A tryptophan on a helix, with tyrosines and phenylalanines for company, marks the binding site on our target, the ribosomal silencing factor RsfS from Alphaproteobacteria. The site also takes in acidic strand residues and a serine-rich loop.

The target sequence: MLNNKKFEIKKIVEHVKELLDKDKAEDIIEIDLKESSSFADIMIIATASNARLVKAISSHIVEGLKGFDVMPKVEGYNQSDWVLIDAGDLIVNILRPEVREFYKIEKIWSVYSGNINTEEFPKLDP

The starting binder, a four-helix miniprotein of 67 residues: GAREFIRKLRRYFRGEESLDALARYMRLASGADSSLVEQFVKQIEEQARAQGISPEEFLDQAEEALQ

Modelled complex:
């Protein structure tokens, strides 16, 4: 009996958060999208102080994901003001501080962290 | 700011601005790459579809969250 198992999203997320911590990313948040989304289960948003660090963190995350047999799609790497790593069930956003403050993407996605599903699609009649 | 960003996204989904115009705005505002912008709006479309709402309704809820 082989004990080969598909890596669970929980373990992948934990490893990514460890890489973010090791590389000194700040303001790391996790948004649970499982209840409200079909494109991903988890979104991580983190801040890196400058473009060089954004790029380095992004590279380390991509390499770490390959260790789980995940080959992500990466956008924004060349400019590295905001890098989006699409790992299927996991999305990682790494942004410079001023970019994160400008867009406030965590506010946009936090609406869908389950609160609306908990309210049973709040447009329903009582 | 984020409110102006949401307004630009809404115009894009209404067909009032092209993807190129949105990407130019985001590049100039904070350096977002064009392919990132394309992926970002695709994620909004997929999220809205999964919830049975329009992208504009998605953005209405997001705008309220900024209040």
């Amino acid at each position: 009996m082989l004990n080969n198992k598909k890596f669970e999203i929980k373990k992948i997320v934990e490893h990514v958060k460890e890489l973010l911590d090791k590389d000194k990313a700040e303001d790391i948040i996790e948004i649970d999208l499982k209840e409200s989304s079909s494109f991903a289960d988890i979104m991580i948003i983190a801040t890196a102080s400058n473009a060089r660090l954004v790029k380095a963190i992004s590279s380390h995350i991509v390499e770490g994901l390959k260790g789980f047999d995940v080959m992500p799609k990466v956008e924004g790497y060349n400019q590295s003001d905001w890098v989006l790593i699409d790992a299927g069930d996991l999305i990682v956003n790494i942004l410079r501080p001023e970019v994160r403050e400008f867009y406030k993407i965590e506010k946009i996605w936090s609406v869908y962290s389950g609160n609306i599903n908990t309210e049973e699609f709040p447009k329903l009649d009582p | 700011g984020a409110r102006e960003f949401i307004r630009k996204l809404r115009r894009y989904f209404r067909g009032e601005e092209s993807l190129d115009a949105l990407a130019r705005y985001m590049r100039l505002a904070s350096g977002a790459d064009s392919s990132l912008v394309e992926q970002f709006v695709k994620q909004i479309e997929e999220q809205a579809r999964a919830q049975g709402i329009s992208p504009e309704e998605f953005l209405d809820q997001a705008e309220e969250a900024l209040q």

Every structure and binding effect here is computed rather than measured. Each round makes its substitutions in the binder, starting from the best design so far, and is compared with that design.

## Round 1

Is the combination of Gly1Asp, Ala2Leu and Gln47Ala expected to enhance or reduce affinity? It is expected to reduce it, so the starting design stays.

On binder helix 3, Gln47 hydrogen-bonds to target Ser36 and Ser37 and lies against Phe39, Trp109 and Tyr112. Alanine reaches only Trp109. Binder Leu2 gains target Lys107 and Ile108 but loses a backbone hydrogen bond to Phe102. Either loss could contribute.

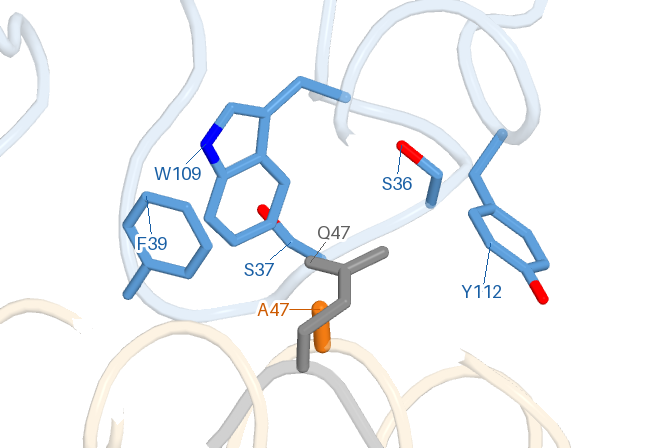
Gln47Ala near target Ser36, Ser37, Phe39, Trp109 and Tyr112, with the old side chain gray, the new one orange and target residues blue. Here and below, any dashes link polar atoms that lie close in one sampled model; the text counts only contacts that most of the models share.

## Round 2

What do Ala32Gly, Ser35Asp and Ala50Val do to binding? They are predicted to weaken it and are dropped.

Binder Ser35, on helix 3, hydrogen-bonds to target Glu75. Aspartate instead sets one negative charge beside another, a plausible penalty. Binder Gly32 loses a faint loop contact, while Val50 settles against target Ser36 and Ser37.

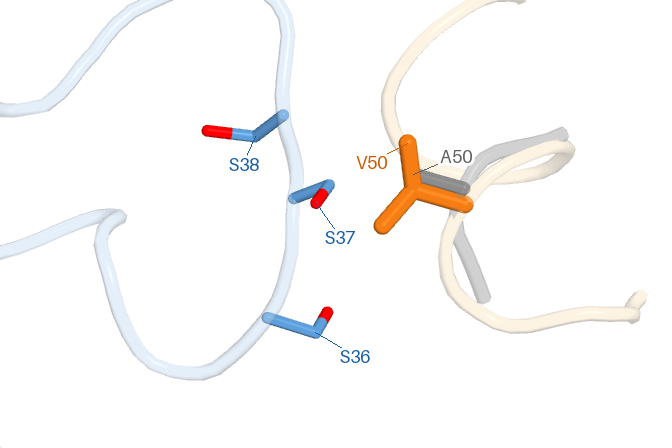
Ala50Val beside target Ser36, Ser37 and Ser38.

## Round 3

What would you expect Glu46Trp, Gln61Met and Ala62Thr to do to binding strength, if anything? Probably weaken it greatly, according to the prediction, so none is kept.

Beforehand, binder Glu46 rests on target Phe39, and on helix 4, Gln61 hydrogen-bonds to target Tyr112 while Ala62 meets target Ile108. The variant cannot be placed reliably, leaving no new contacts to explain the result.

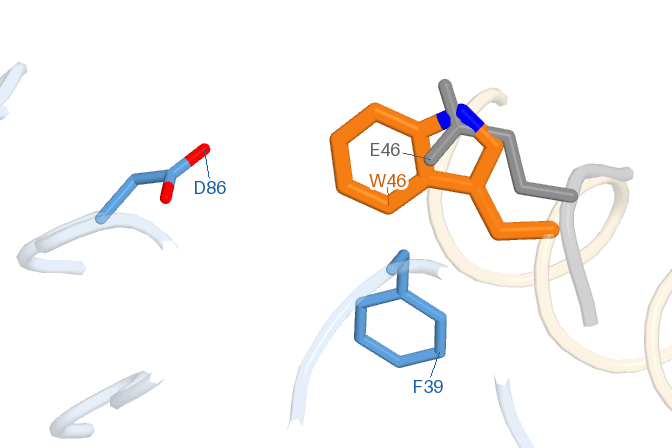
Glu46Trp, overlaid on the earlier design's pose, near target Phe39 and Asp86.

## Round 4

Is it true, as a colleague thinks, that the variant with Leu36Val and Gln39Lys binds more poorly than the best design so far? No, it is predicted to bind more strongly, and both substitutions carry forward.

Both sit on binder helix 3, facing the target's strands. Lysine turns glutamine's hydrogen bond with target Asp86 into a salt bridge. The smaller valine keeps target Glu75 and Trp82 but releases Val83 and Leu84. Charge pairing is an appealing explanation, though neither substitution is tested alone.

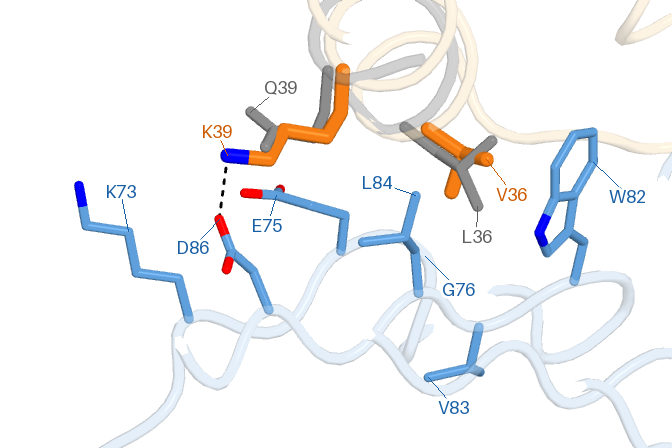
Leu36Val and Gln39Lys with target Glu75, Trp82, Leu84 and Asp86.

## Round 5

Should Arg7Glu, Gln51Asn and Ile53Val enhance affinity or reduce it? They are expected to do neither and are set aside.

Binder Asn51 adds a hydrogen bond to the backbone of target Ser36, but binder Gln47 loses its bonds to that backbone and to target Ser37, perhaps an even trade. Binder position 7 has no lasting contact either way, and position 53 stays against target Tyr112.

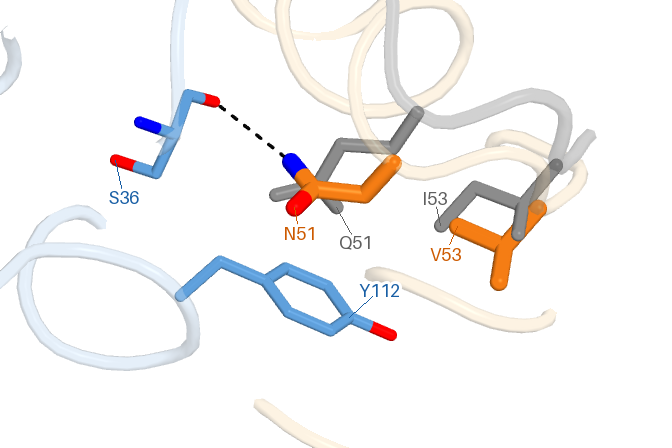
Gln51Asn and Ile53Val with target Ser36 and Tyr112.

## Round 6

What happens to binding with Gly1Leu, Met26Tyr and Ala32Trp? It weakens sharply in the prediction, and all three are discarded.

Met26 on binder helix 2 and Ala32 in the following loop both lean on target Tyr103, while binder Gly1 only grazes target Phe102. Two added aromatic side chains might crowd Tyr103, but the variant has no dependable placement to confirm this.

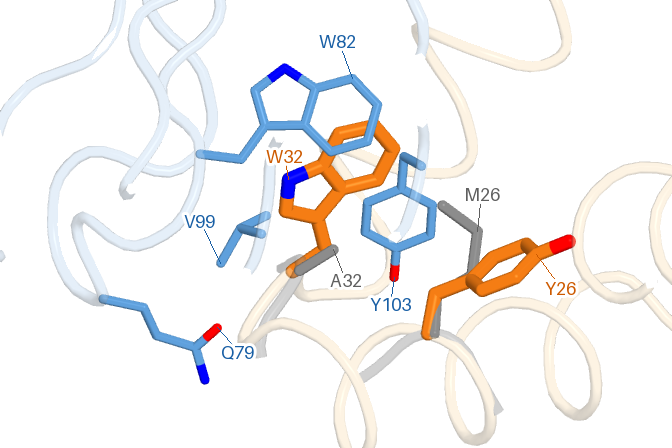
Ala32Trp and Met26Tyr, overlaid on the earlier pose, with target Gln79, Trp82, Val99 and Tyr103.

## Round 7

How would you expect Gly1Asn, Gly31Ser and Ala50Lys to affect binding, if at all? The computed answer is a large weakening, so they are left behind.

Binder Ser31 now meets target Asp81, and binder Lys50 lies along target Ser36 to Ser38, hydrogen-bonding to the Ser37 backbone. Binder Asn1 changes little, and Phe40 loses target Ile108. These contacts, mostly gains, do not explain so large a drop.

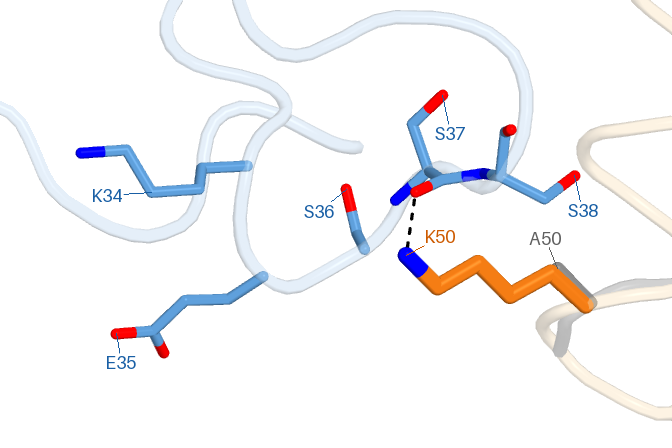
Ala50Lys alongside target residues Lys34 to Ser38.

## Round 8

A colleague suspects that Gln51Asn alone weakens binding. Do you agree? The prediction is stronger binding, and the substitution is kept.

Asparagine, one carbon shorter than glutamine, holds this end of helix 3 against target Tyr112 and adds a hydrogen bond to the backbone of target Ser36. The shorter reach probably positions its amide better. Binder Gln47 keeps its bonds this time, and the comparison suggests that Arg7Glu, Ile53Val or both offset the benefit in round 5.

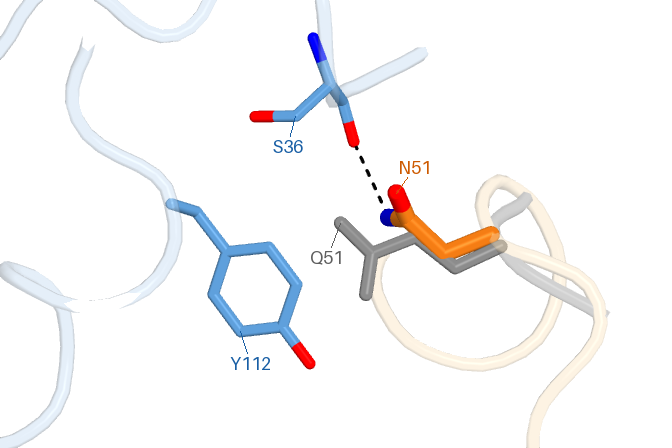
Gln51Asn with target Ser36 and Tyr112.

## Round 9

Are Tyr25Trp, Asp33Glu and Phe58Tyr expected to raise or lower affinity? They are expected to raise it, and all three carry forward.

On binder helix 2, Trp25 reaches target Phe102, where tyrosine has no stable contact. In the binder's loop, the longer Glu33 hydrogen-bonds to the backbone of target Asn78 and Gln79, whereas Asp33 bonds only to Gln79. On helix 4, Tyr58 bonds to the backbone of target Ile108 and trades Trp109 for Val111. Any of these may help.

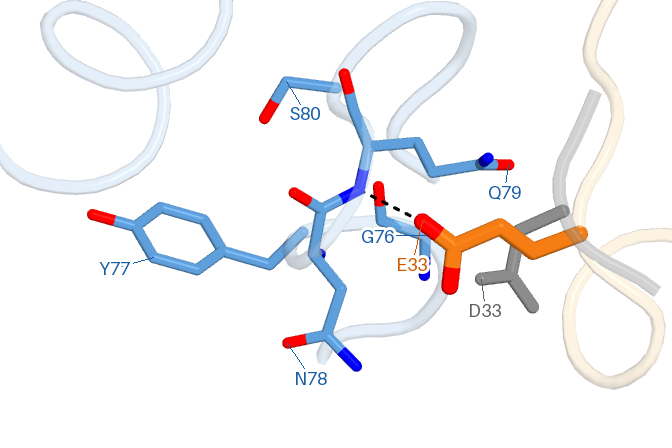
Asp33Glu beside target residues Gly76 to Ser80.

## Round 10

What do Val36Pro, Gln43Asn and Ile53Val do to binding? They weaken predicted binding greatly and are not retained.

All three keep their partners, with binder Asn43 still on target Phe39 and Trp109. Proline, however, lacks the backbone hydrogen used in helical bonding and may disturb helix 3 and the preceding loop. Consistent with that, binder Ala32 loses target Trp82 and Tyr103.

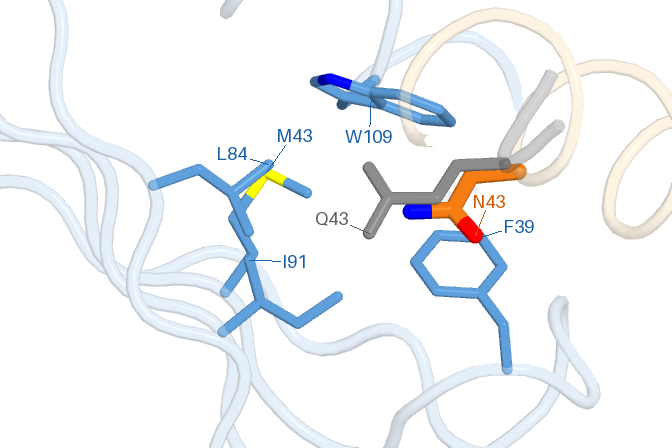
Gln43Asn with target Phe39, Leu84, Ile91 and Trp109.

## Round 11

What effect, if any, would you expect from Ala32Lys and Glu46Leu? Much weaker binding is predicted, so neither stays.

Binder Ala32 nestles against target Trp82 and Tyr103, where a long, charged lysine may fit badly. Binder Glu46 hydrogen-bonds to target Ser38, which a leucine side chain cannot do. Both explanations are inferences, since the variant's position on the target is uncertain.

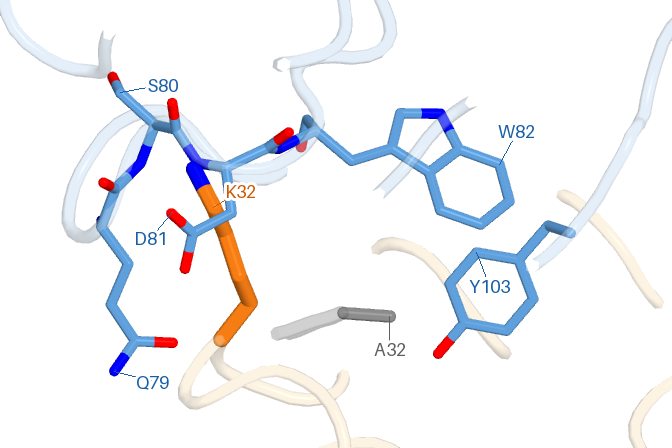
Ala32Lys, overlaid on the earlier pose, near target Asp81, Trp82 and Tyr103.

## Round 12

Is a colleague justified in thinking that Phe5Glu, Val36Phe and Asn51Thr make binding poorer? Yes, modelled binding is far poorer, and the set is rejected.

No trustworthy complex emerges, but the old contacts suggest hazards. Glutamate puts a charge where Phe5, on binder helix 1, covers target Tyr103 and Ile108. Phenylalanine adds bulk beside target Glu75 and Trp82, and threonine may miss the target Ser36 backbone.

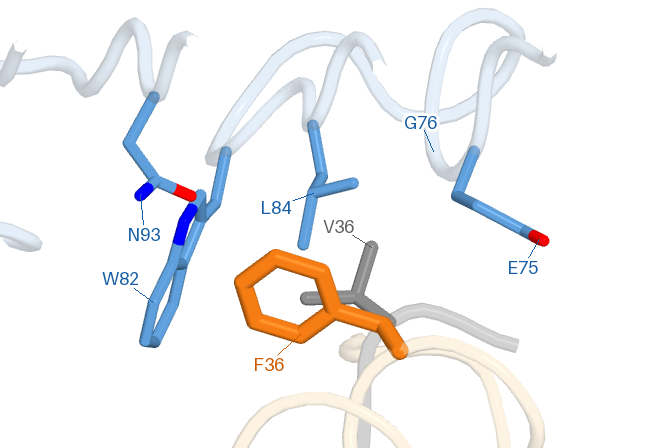
Val36Phe with target Glu75, Trp82 and Leu84.

## Round 13

Are Ser30Thr, Ile44Leu and Gln61Glu likely to enhance or reduce affinity? They are expected to enhance it, and all are adopted.

In the binder's loop, Thr30 keeps target Phe102, gains Val99 and hydrogen-bonds to Tyr103. Its methyl and hydroxyl plausibly suit this largely nonpolar patch. Binder Leu44 keeps target Trp109 but loses Ile108, and binder Glu61 keeps target Val111 but loses Tyr112. Their separate contributions are unknown.

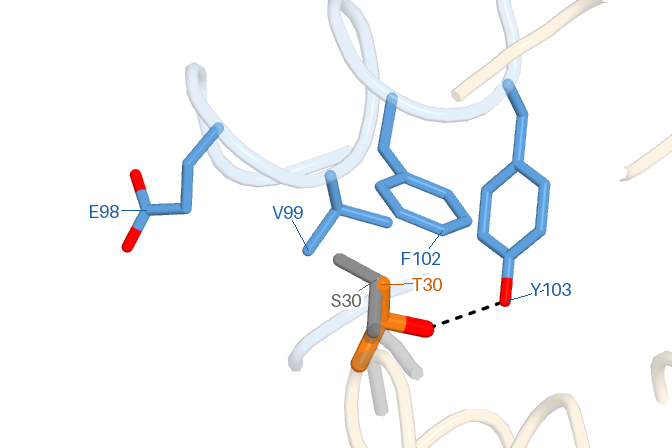
Ser30Thr with target Val99, Phe102 and Tyr103.

## Round 14

What does Pro55Ala do to binding? Nothing notable: predicted binding holds steady, and proline stays.

Neither residue at this position on binder helix 4 makes lasting contact with the target, which probably explains the indifference.

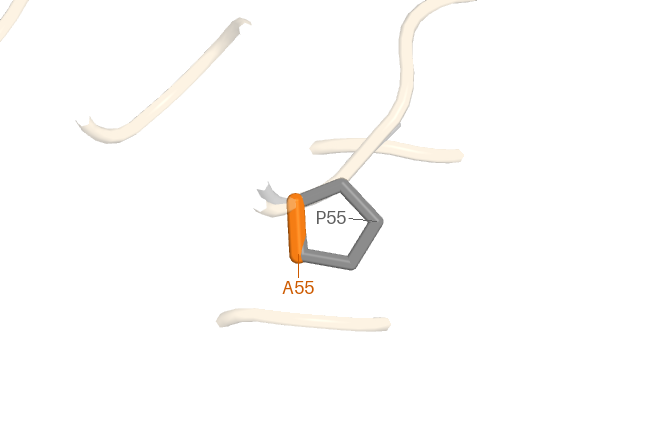
Pro55Ala, with no target residue near enough to draw.

## Round 15

What would you expect Arg27Asn, Lys42Arg and Gln47Glu to do to binding strength? Probably nothing, by the computation, so they are not taken up.

Binder Asn27 gains a hydrogen bond to target Gln79. Binder Glu47 keeps target Phe39 and Trp109 and adds bonds to Ser36 and Ser37, while binder position 42 remains unengaged. The new bonds may merely repay the cost of removing water from polar groups.

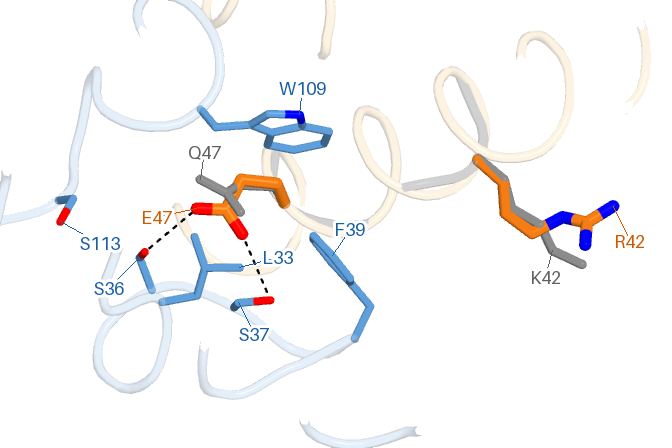
Gln47Glu and Lys42Arg with target Ser36, Ser37, Phe39 and Trp109.

## Round 16

Would you share a colleague's view that Met26Trp and Thr30Leu weaken binding? The prediction sides with the colleague by a wide margin, and both are dropped.

Binder Met26 and Thr30 each touch and hydrogen-bond to target Tyr103, the methionine through its backbone. Larger side chains may overfill this space, and leucine has no hydroxyl. The variant's placement is too uncertain to tell.

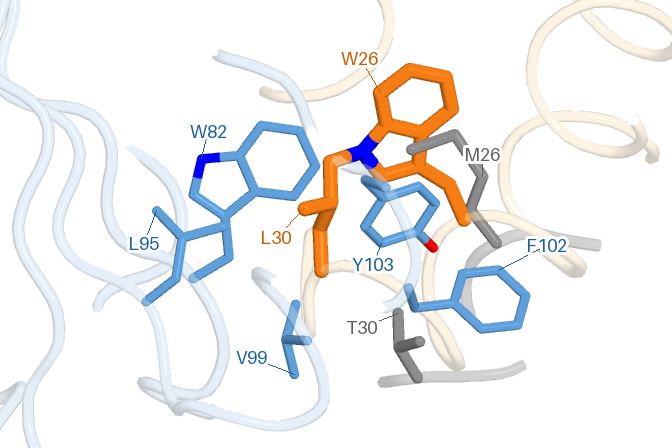
Thr30Leu and Met26Trp, overlaid on the earlier pose, with target Trp82, Val99, Phe102 and Tyr103.

## Round 17

Are Met26Ile, Asn51Leu and Ala62Asp expected to increase or decrease affinity? They are expected to decrease it greatly, and none is kept.

Without a credible bound arrangement, we can only reason from chemistry. Branched isoleucine may fit target Trp82 and Tyr103 less well than flexible methionine. Leucine's side chain cannot hydrogen-bond to target Ser36, and aspartate brings a charge to where alanine meets the nonpolar target Ile108.

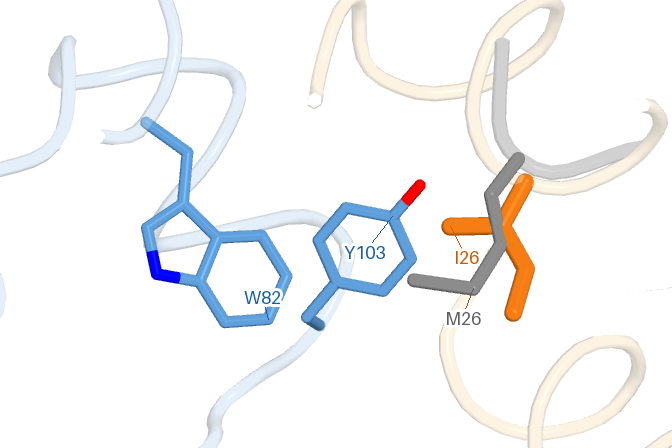
Met26Ile, overlaid on the earlier pose, with target Trp82 and Tyr103.

## What does this target want?

The best design overall comes from round 13: GAREFIRKLRRYFRGEESLDALARWMRLATGAESSVVEKFVKQLEEQARANGISPEEYLDEAEEALQ

It carries Tyr25Trp, Ser30Thr, Asp33Glu, Leu36Val, Gln39Lys, Ile44Leu, Gln51Asn, Phe58Tyr and Gln61Glu. Its interface is modelled with confidence, and its predicted binding is far stronger than the starting design's.

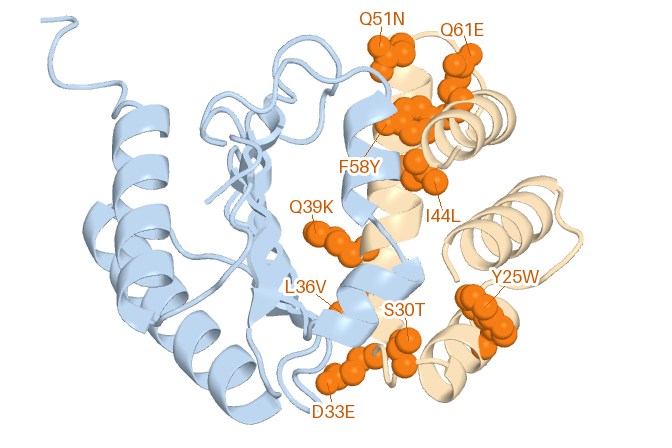
The final complex, with the target pale blue, the binder pale orange and side chains that differ from the start as orange spheres.

The predictions favor nonpolar cover for the target's helical patch from Phe102 to Trp109, supplied by binder Phe5, Trp25, Phe40, Leu44, Tyr58 and Ala62. Around target Trp82 and Tyr103, they favor flexible or compact side chains, as in binder Met26, Thr30, Ala32 and Val36.

At the edges, they favor polar partners of suitable reach: binder Lys39 for target Asp86, Ser35 for target Glu75, Glu33 for the backbone of target Asn78 and Gln79, and Asn51 for that of target Ser36. Only the Asn51 benefit is isolated. At binder position 47, a long polar side chain spans target Phe39 and Trp109.

The predictions disfavor sets that add bulk near target Trp82 and Tyr103, put an acid at binder position 35, bring charge against target Ile108, or place proline in helix 3. Each warning rests on substitutions made together, so it is less certain for any one alone.